Nanobody substitutions against UPF0102 protein F4X65_08335

The target is UPF0102 protein F4X65_08335, from Chloroflexota.

Target sequence: MAKSRVQLGKRGEDLAAGFLRSAGCDILTANYRCPWGEIDLVARDGEELAFVEVRTRRSVAYGSPQESITRRKAGNLVATAQHFLQNHEPFEVDLANACKVSNEIQWRIDLVSICLTKGSGSPQIDHIKYAVQS

Starting nanobody, numbered sequentially: QVQLQESGGGLVEAGGSLRLSCLGSGLISNIIVMGWFRQAPGKEREFVASIFVSDDGTNYADSVKGRFTISRDNAKNTVYLQMSSLKPEDTAVYYCAGLRRTYGDVWGQGTQVTVSS

All structures and binding effects here come from computation, not measurement.

1. The binder receives Val33Leu, Met34Ile and Gly57Asp. Val33 rests against target Trp36, which Met34 only grazes, and Gly57 brushes target Arg71. The bottom line is poorer predicted binding. The mutant has no reliable placement; a longer side chain at 33 might crowd the tryptophan, but no substitution can be singled out.

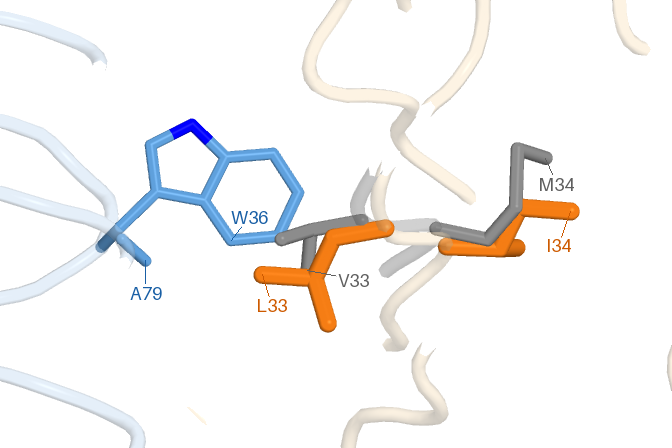
Val33Leu and Met34Ile near Trp36 and Ala79, with old side chains gray, new ones orange and target residues blue. The close-ups each come from a single predicted structure, whose polar contacts are dashed; the description keeps to bonds found in a majority of the models.

2. Gly57Ala and Gly104Thr replace two binder glycines, the first just reaching target Arg71, the second lacking any consistent contact. The pair seems unfavorable to predicted binding. The docking becomes uncertain, possibly because one loop needs glycine's backbone freedom.

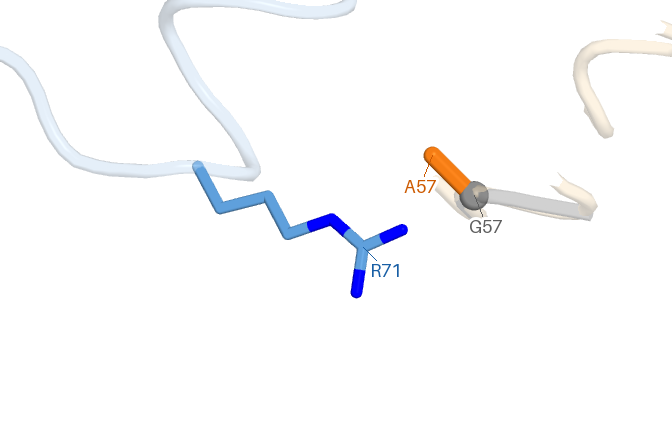
Gly57Ala near target Arg71, with the mutant laid onto the parent's pose.

3. Gly57Ala now accompanies Ser50Asn, at a serine on the fringe of target Trp36. What they do to modelled binding is weaken it. No dependable pose emerges, and although this mutant and the previous one share Ala57, either partner substitution could also be responsible.

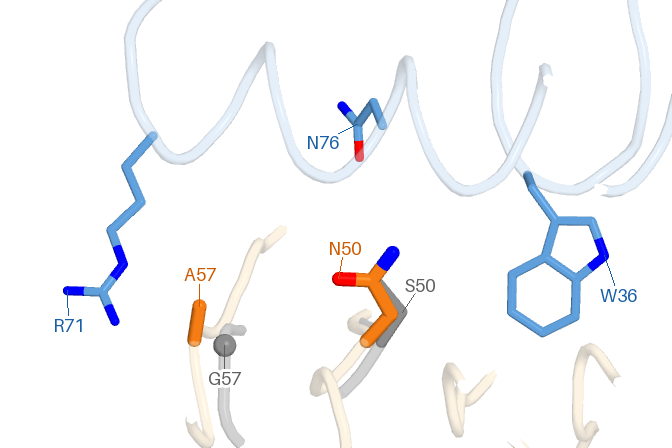
Ser50Asn and Gly57Ala with target Trp36, Arg71 and Asn76.

4. Arg100Gly removes a CDR3 side chain from a position that skims target Gln86. The bottom line: predicted binding is essentially unaffected, and the parent stays. Gly100 keeps the glancing contact, so the arginine looks dispensable. Elsewhere, binder Asp62 loses its salt bridge to target Arg72 and binder Asp105 its packing against target Trp36, at no evident net cost.

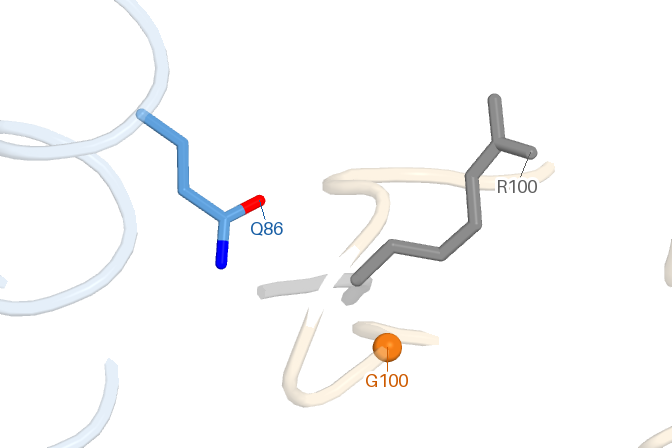
Arg100Gly beside target Gln86.

5. Gly98Lys puts a long, charged side chain where the binder lightly meets target Trp36. In the parent, it appears unfavorable to computed binding. The complex is no longer well defined. Gly98 lies between Ala97 and Leu99, both set against that tryptophan, so there may be no room for lysine or its charge.

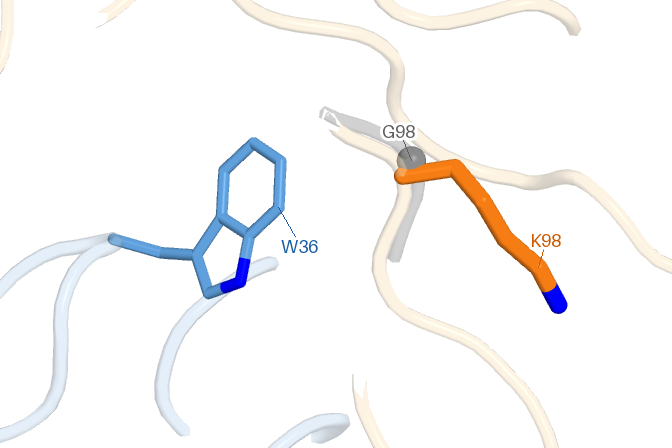
Gly98Lys near target Trp36, with the mutant laid onto the parent's pose.

6. Arg101His changes another binder arginine at the edge of target Gln86. Its effect is to leave predicted binding about as it is, so it is not kept. His101 makes a backbone hydrogen bond to Gln86, an interaction that needs no particular side chain.

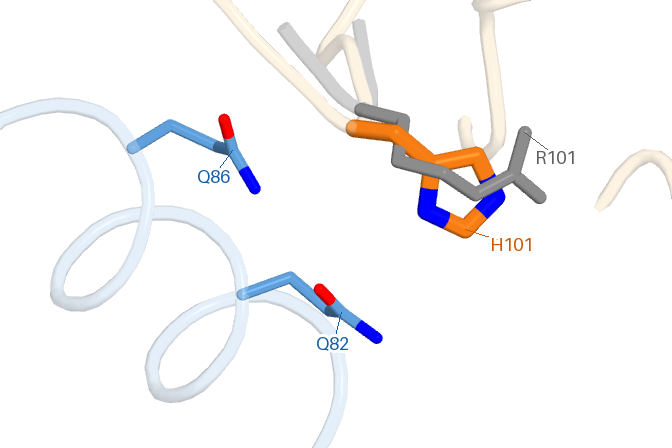
Arg101His with target Gln82 and Gln86.

7. Gly35Met and Leu99Met come together. Binder Gly35 hardly reaches target Trp36, whereas Leu99 nestles against target Trp36, Ala79 and His83. The upshot is poorer modelled binding, with no trustworthy pose. Methionine may overfill the space at 35, or fit the hydrophobic patch at 99 less snugly than branched leucine.

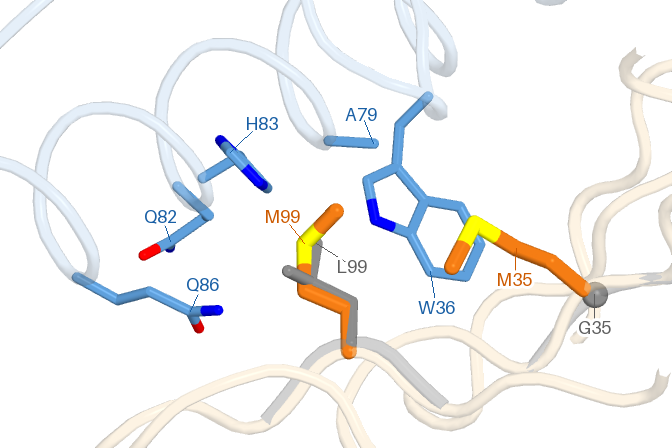
Leu99Met and Gly35Met, laid onto the parent's pose, with target Trp36, Ala79, Gln82, His83 and Gln86.

8. This mutant carries Ile32Val, Ala97Ser and Arg100Ile. In the parent, Ile32 leans on target Gln82, Ala97 on target Trp36, and Arg100 grazes target Gln86. The combination seems to work against predicted binding. Its placement is unresolved; a hydroxyl replacing Ala97's nonpolar contact with the indole is one plausible cause among several.

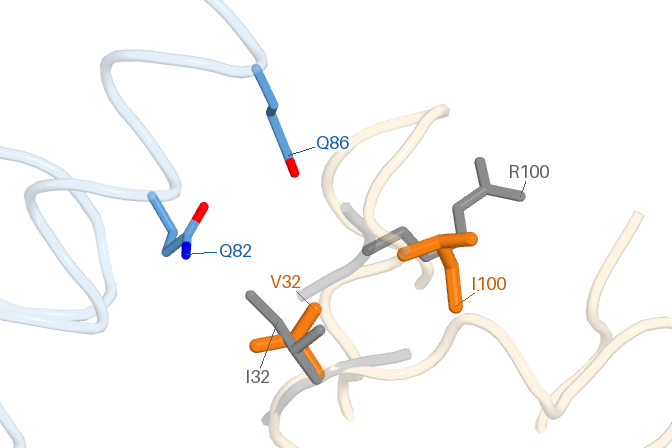
Ile32Val and Arg100Ile near target Gln82 and Gln86, with the mutant laid onto the parent's pose.

9. Ile32Val returns with Arg101Ser, shortening the binder residues that lie against target Gln82 and near target Gln86, respectively. They leave computed binding roughly where it was, and the parent stands. Val32 retains only a faint contact with Gln82, while Ser101 makes the same kind of backbone bond to Gln86 as histidine did. Valine is tolerated here, which shifts suspicion in mutant 8 toward Ala97Ser or Arg100Ile.

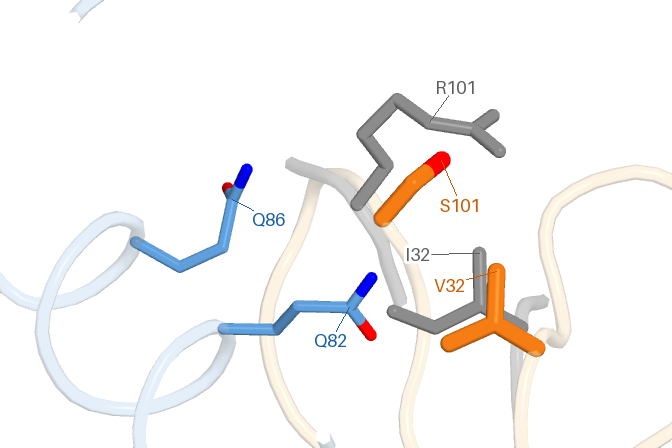
Arg101Ser and Ile32Val with target Gln82 and Gln86.

10. Asp55Ser alters a binder residue with no regular partner, and Leu99Lys replaces the leucine seated among target Trp36, Ala79 and His83. The bottom line is weaker predicted binding. The mutant finds no settled orientation. Burying a charge in that largely nonpolar patch is the likelier problem, though losing Asp55 may matter too.

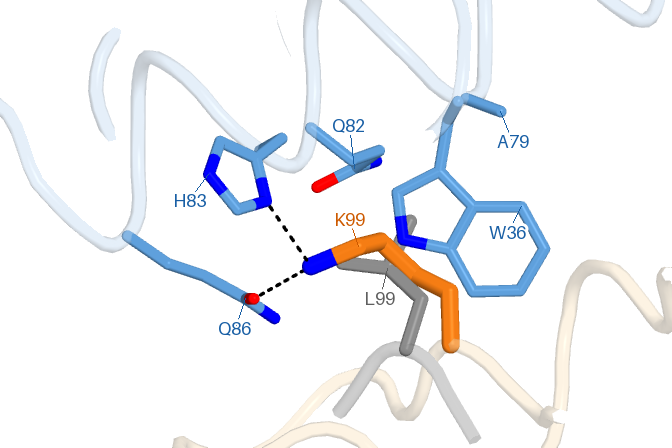
Leu99Lys with target Trp36, Ala79, Gln82, His83 and Gln86.

11. Phe52Val is paired with Arg100Leu. The binder's Phe52 ring covers Gly75, Val78 and Ala79 on a target helix, while Arg100 is marginal to target Gln86. These substitutions look unfavorable to modelled binding. The pose is indeterminate, perhaps because valine cannot span the flat surface those small residues offer, but Leu100 is not cleared.

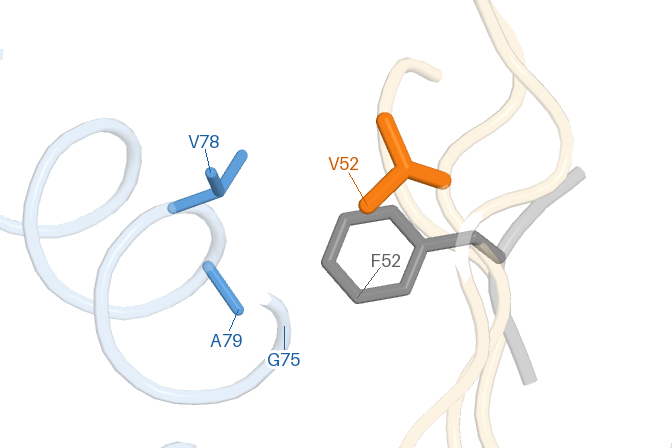
Phe52Val facing target Gly75, Val78 and Ala79.

12. Tyr103Asn replaces a CDR3 aromatic that has no lasting contact with the target. What it does to predicted binding is strengthen it, and this mutant becomes the parent. Asn103 only brushes target Gln86, too little to explain the gain. A smaller polar residue may favor a better loop conformation.

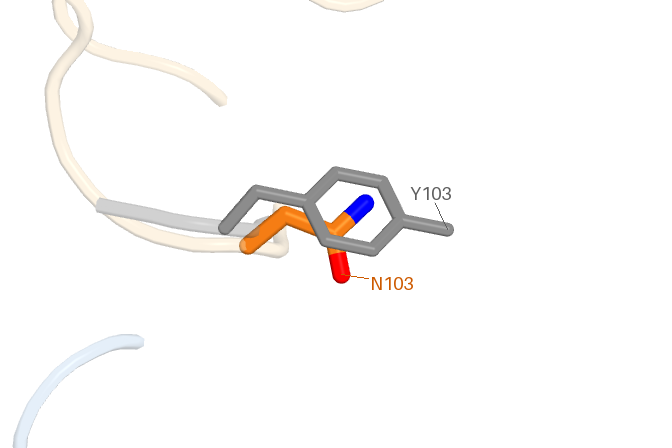
Tyr103Asn, with no target residue close enough to be drawn.

13. Met34Leu, Phe52Tyr and Leu99Lys go into the new parent. Met34 is peripheral to target Trp36, Phe52 lies over the target helix around Val78, and Leu99 sits in the patch beside Trp36. The bottom line is far poorer predicted binding, without a credible pose. Lys99 is again suspect, and a tyrosine hydroxyl may suit the nonpolar helix face badly, but neither is tested alone.

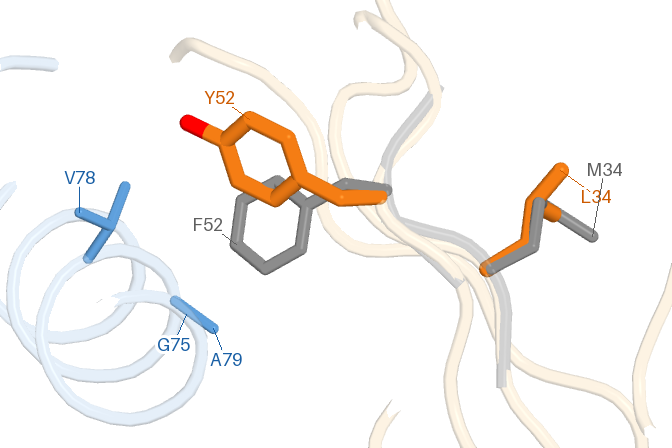
Phe52Tyr and Met34Leu, laid onto the parent's pose, with target Gly75, Val78 and Ala79.

14. Ile32Leu reshapes the binder side chain against target Gln82, and Gly57Arg replaces a glycine that has no persistent contact in this parent. Together they appear favorable to computed binding, and both carry forward. Leu32 meets Gln82 only lightly, while Arg57 hydrogen-bonds to the backbone of target Gln133. The added reach at 57 may help, although the credit cannot be divided.

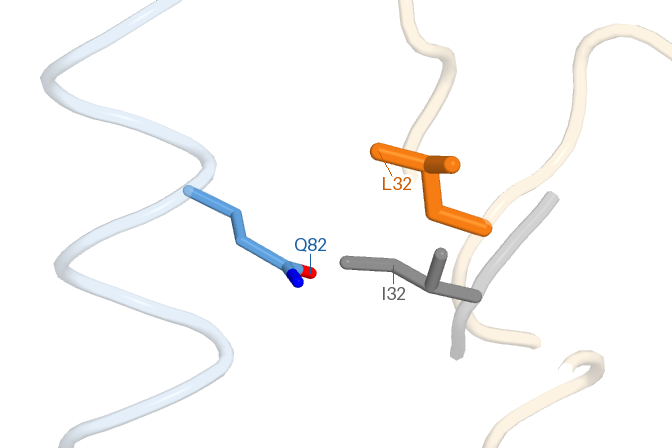
Ile32Leu beside target Gln82.

15. Arg57Tyr, Asn59Asp and Asp105Glu follow. In the parent, Arg57 bonds to the backbone of target Gln133, Asn59 lies against target Gly75, and Asp105 hydrogen-bonds to target Trp36. Their effect is to strengthen predicted binding, and all are kept. Tyr57 now lies along target Arg71 and Arg72, Asp59 presses against Arg72 and forms a salt bridge with it, and Glu105 preserves the bond to Trp36. Binder Asp55 gains a salt bridge to Arg71, and Leu32 takes over target Val78 and Ala79 from Phe52. An aromatic ring and carboxylates complement arginines well, which probably contributes, though no substitution is isolated.

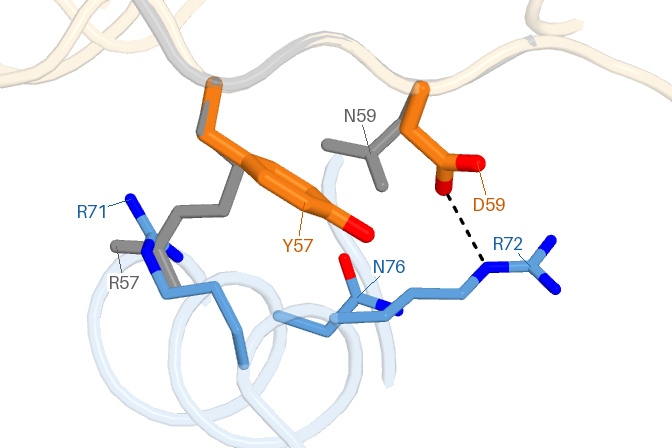
Asn59Asp and Arg57Tyr with target Arg71, Arg72 and Asn76, the old binder laid onto the new pose.

Mutant 15 is the best design overall, carrying Ile32Leu, Gly57Tyr, Asn59Asp, Tyr103Asn and Asp105Glu relative to the start. Its predicted binding is far better, with moderate confidence in the modelled interface.

Final sequence: QVQLQESGGGLVEAGGSLRLSCLGSGLISNILVMGWFRQAPGKEREFVASIFVSDDYTDYADSVKGRFTISRDNAKNTVYLQMSSLKPEDTAVYYCAGLRRTNGEVWGQGTQVTVSS

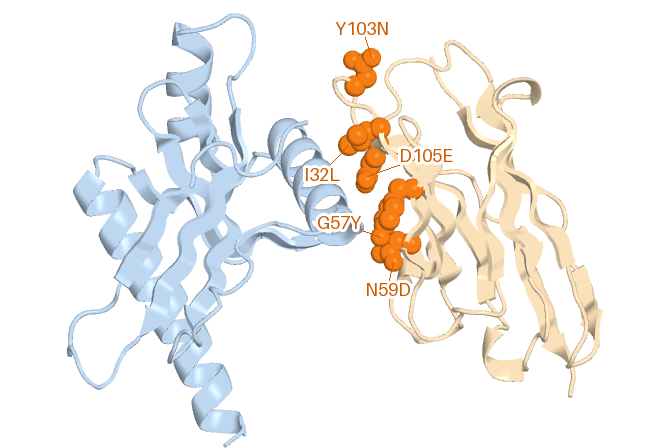
The final complex, target pale blue and binder pale orange, with side chains that differ from the start as orange spheres.

The predictions favor a nonpolar surround for the target's Pro35–Trp36 loop, supplied by binder Val33, Phe37, Ala97, Leu99 and Trp107, with a carboxylate at 105 bonding to the tryptophan. The target helix from Gly75 to Gln82 takes hydrophobic side chains: Leu32, Phe52 and again Leu99. Target Arg71 and Arg72 are best met by acids at binder 55 and 59 and an aromatic at 57. Target Gln86 is held through backbone hydrogen bonds from binder 100, 103 and 104; asparagine is preferred to tyrosine at 103, and neither Arg100 nor Arg101 appears essential.

The clearest thing to avoid is lysine at binder 98. Replacing Phe52 or Leu99, enlarging Gly35 or putting a polar group at 97 also accompanies weaker predicted binding, though always alongside other substitutions.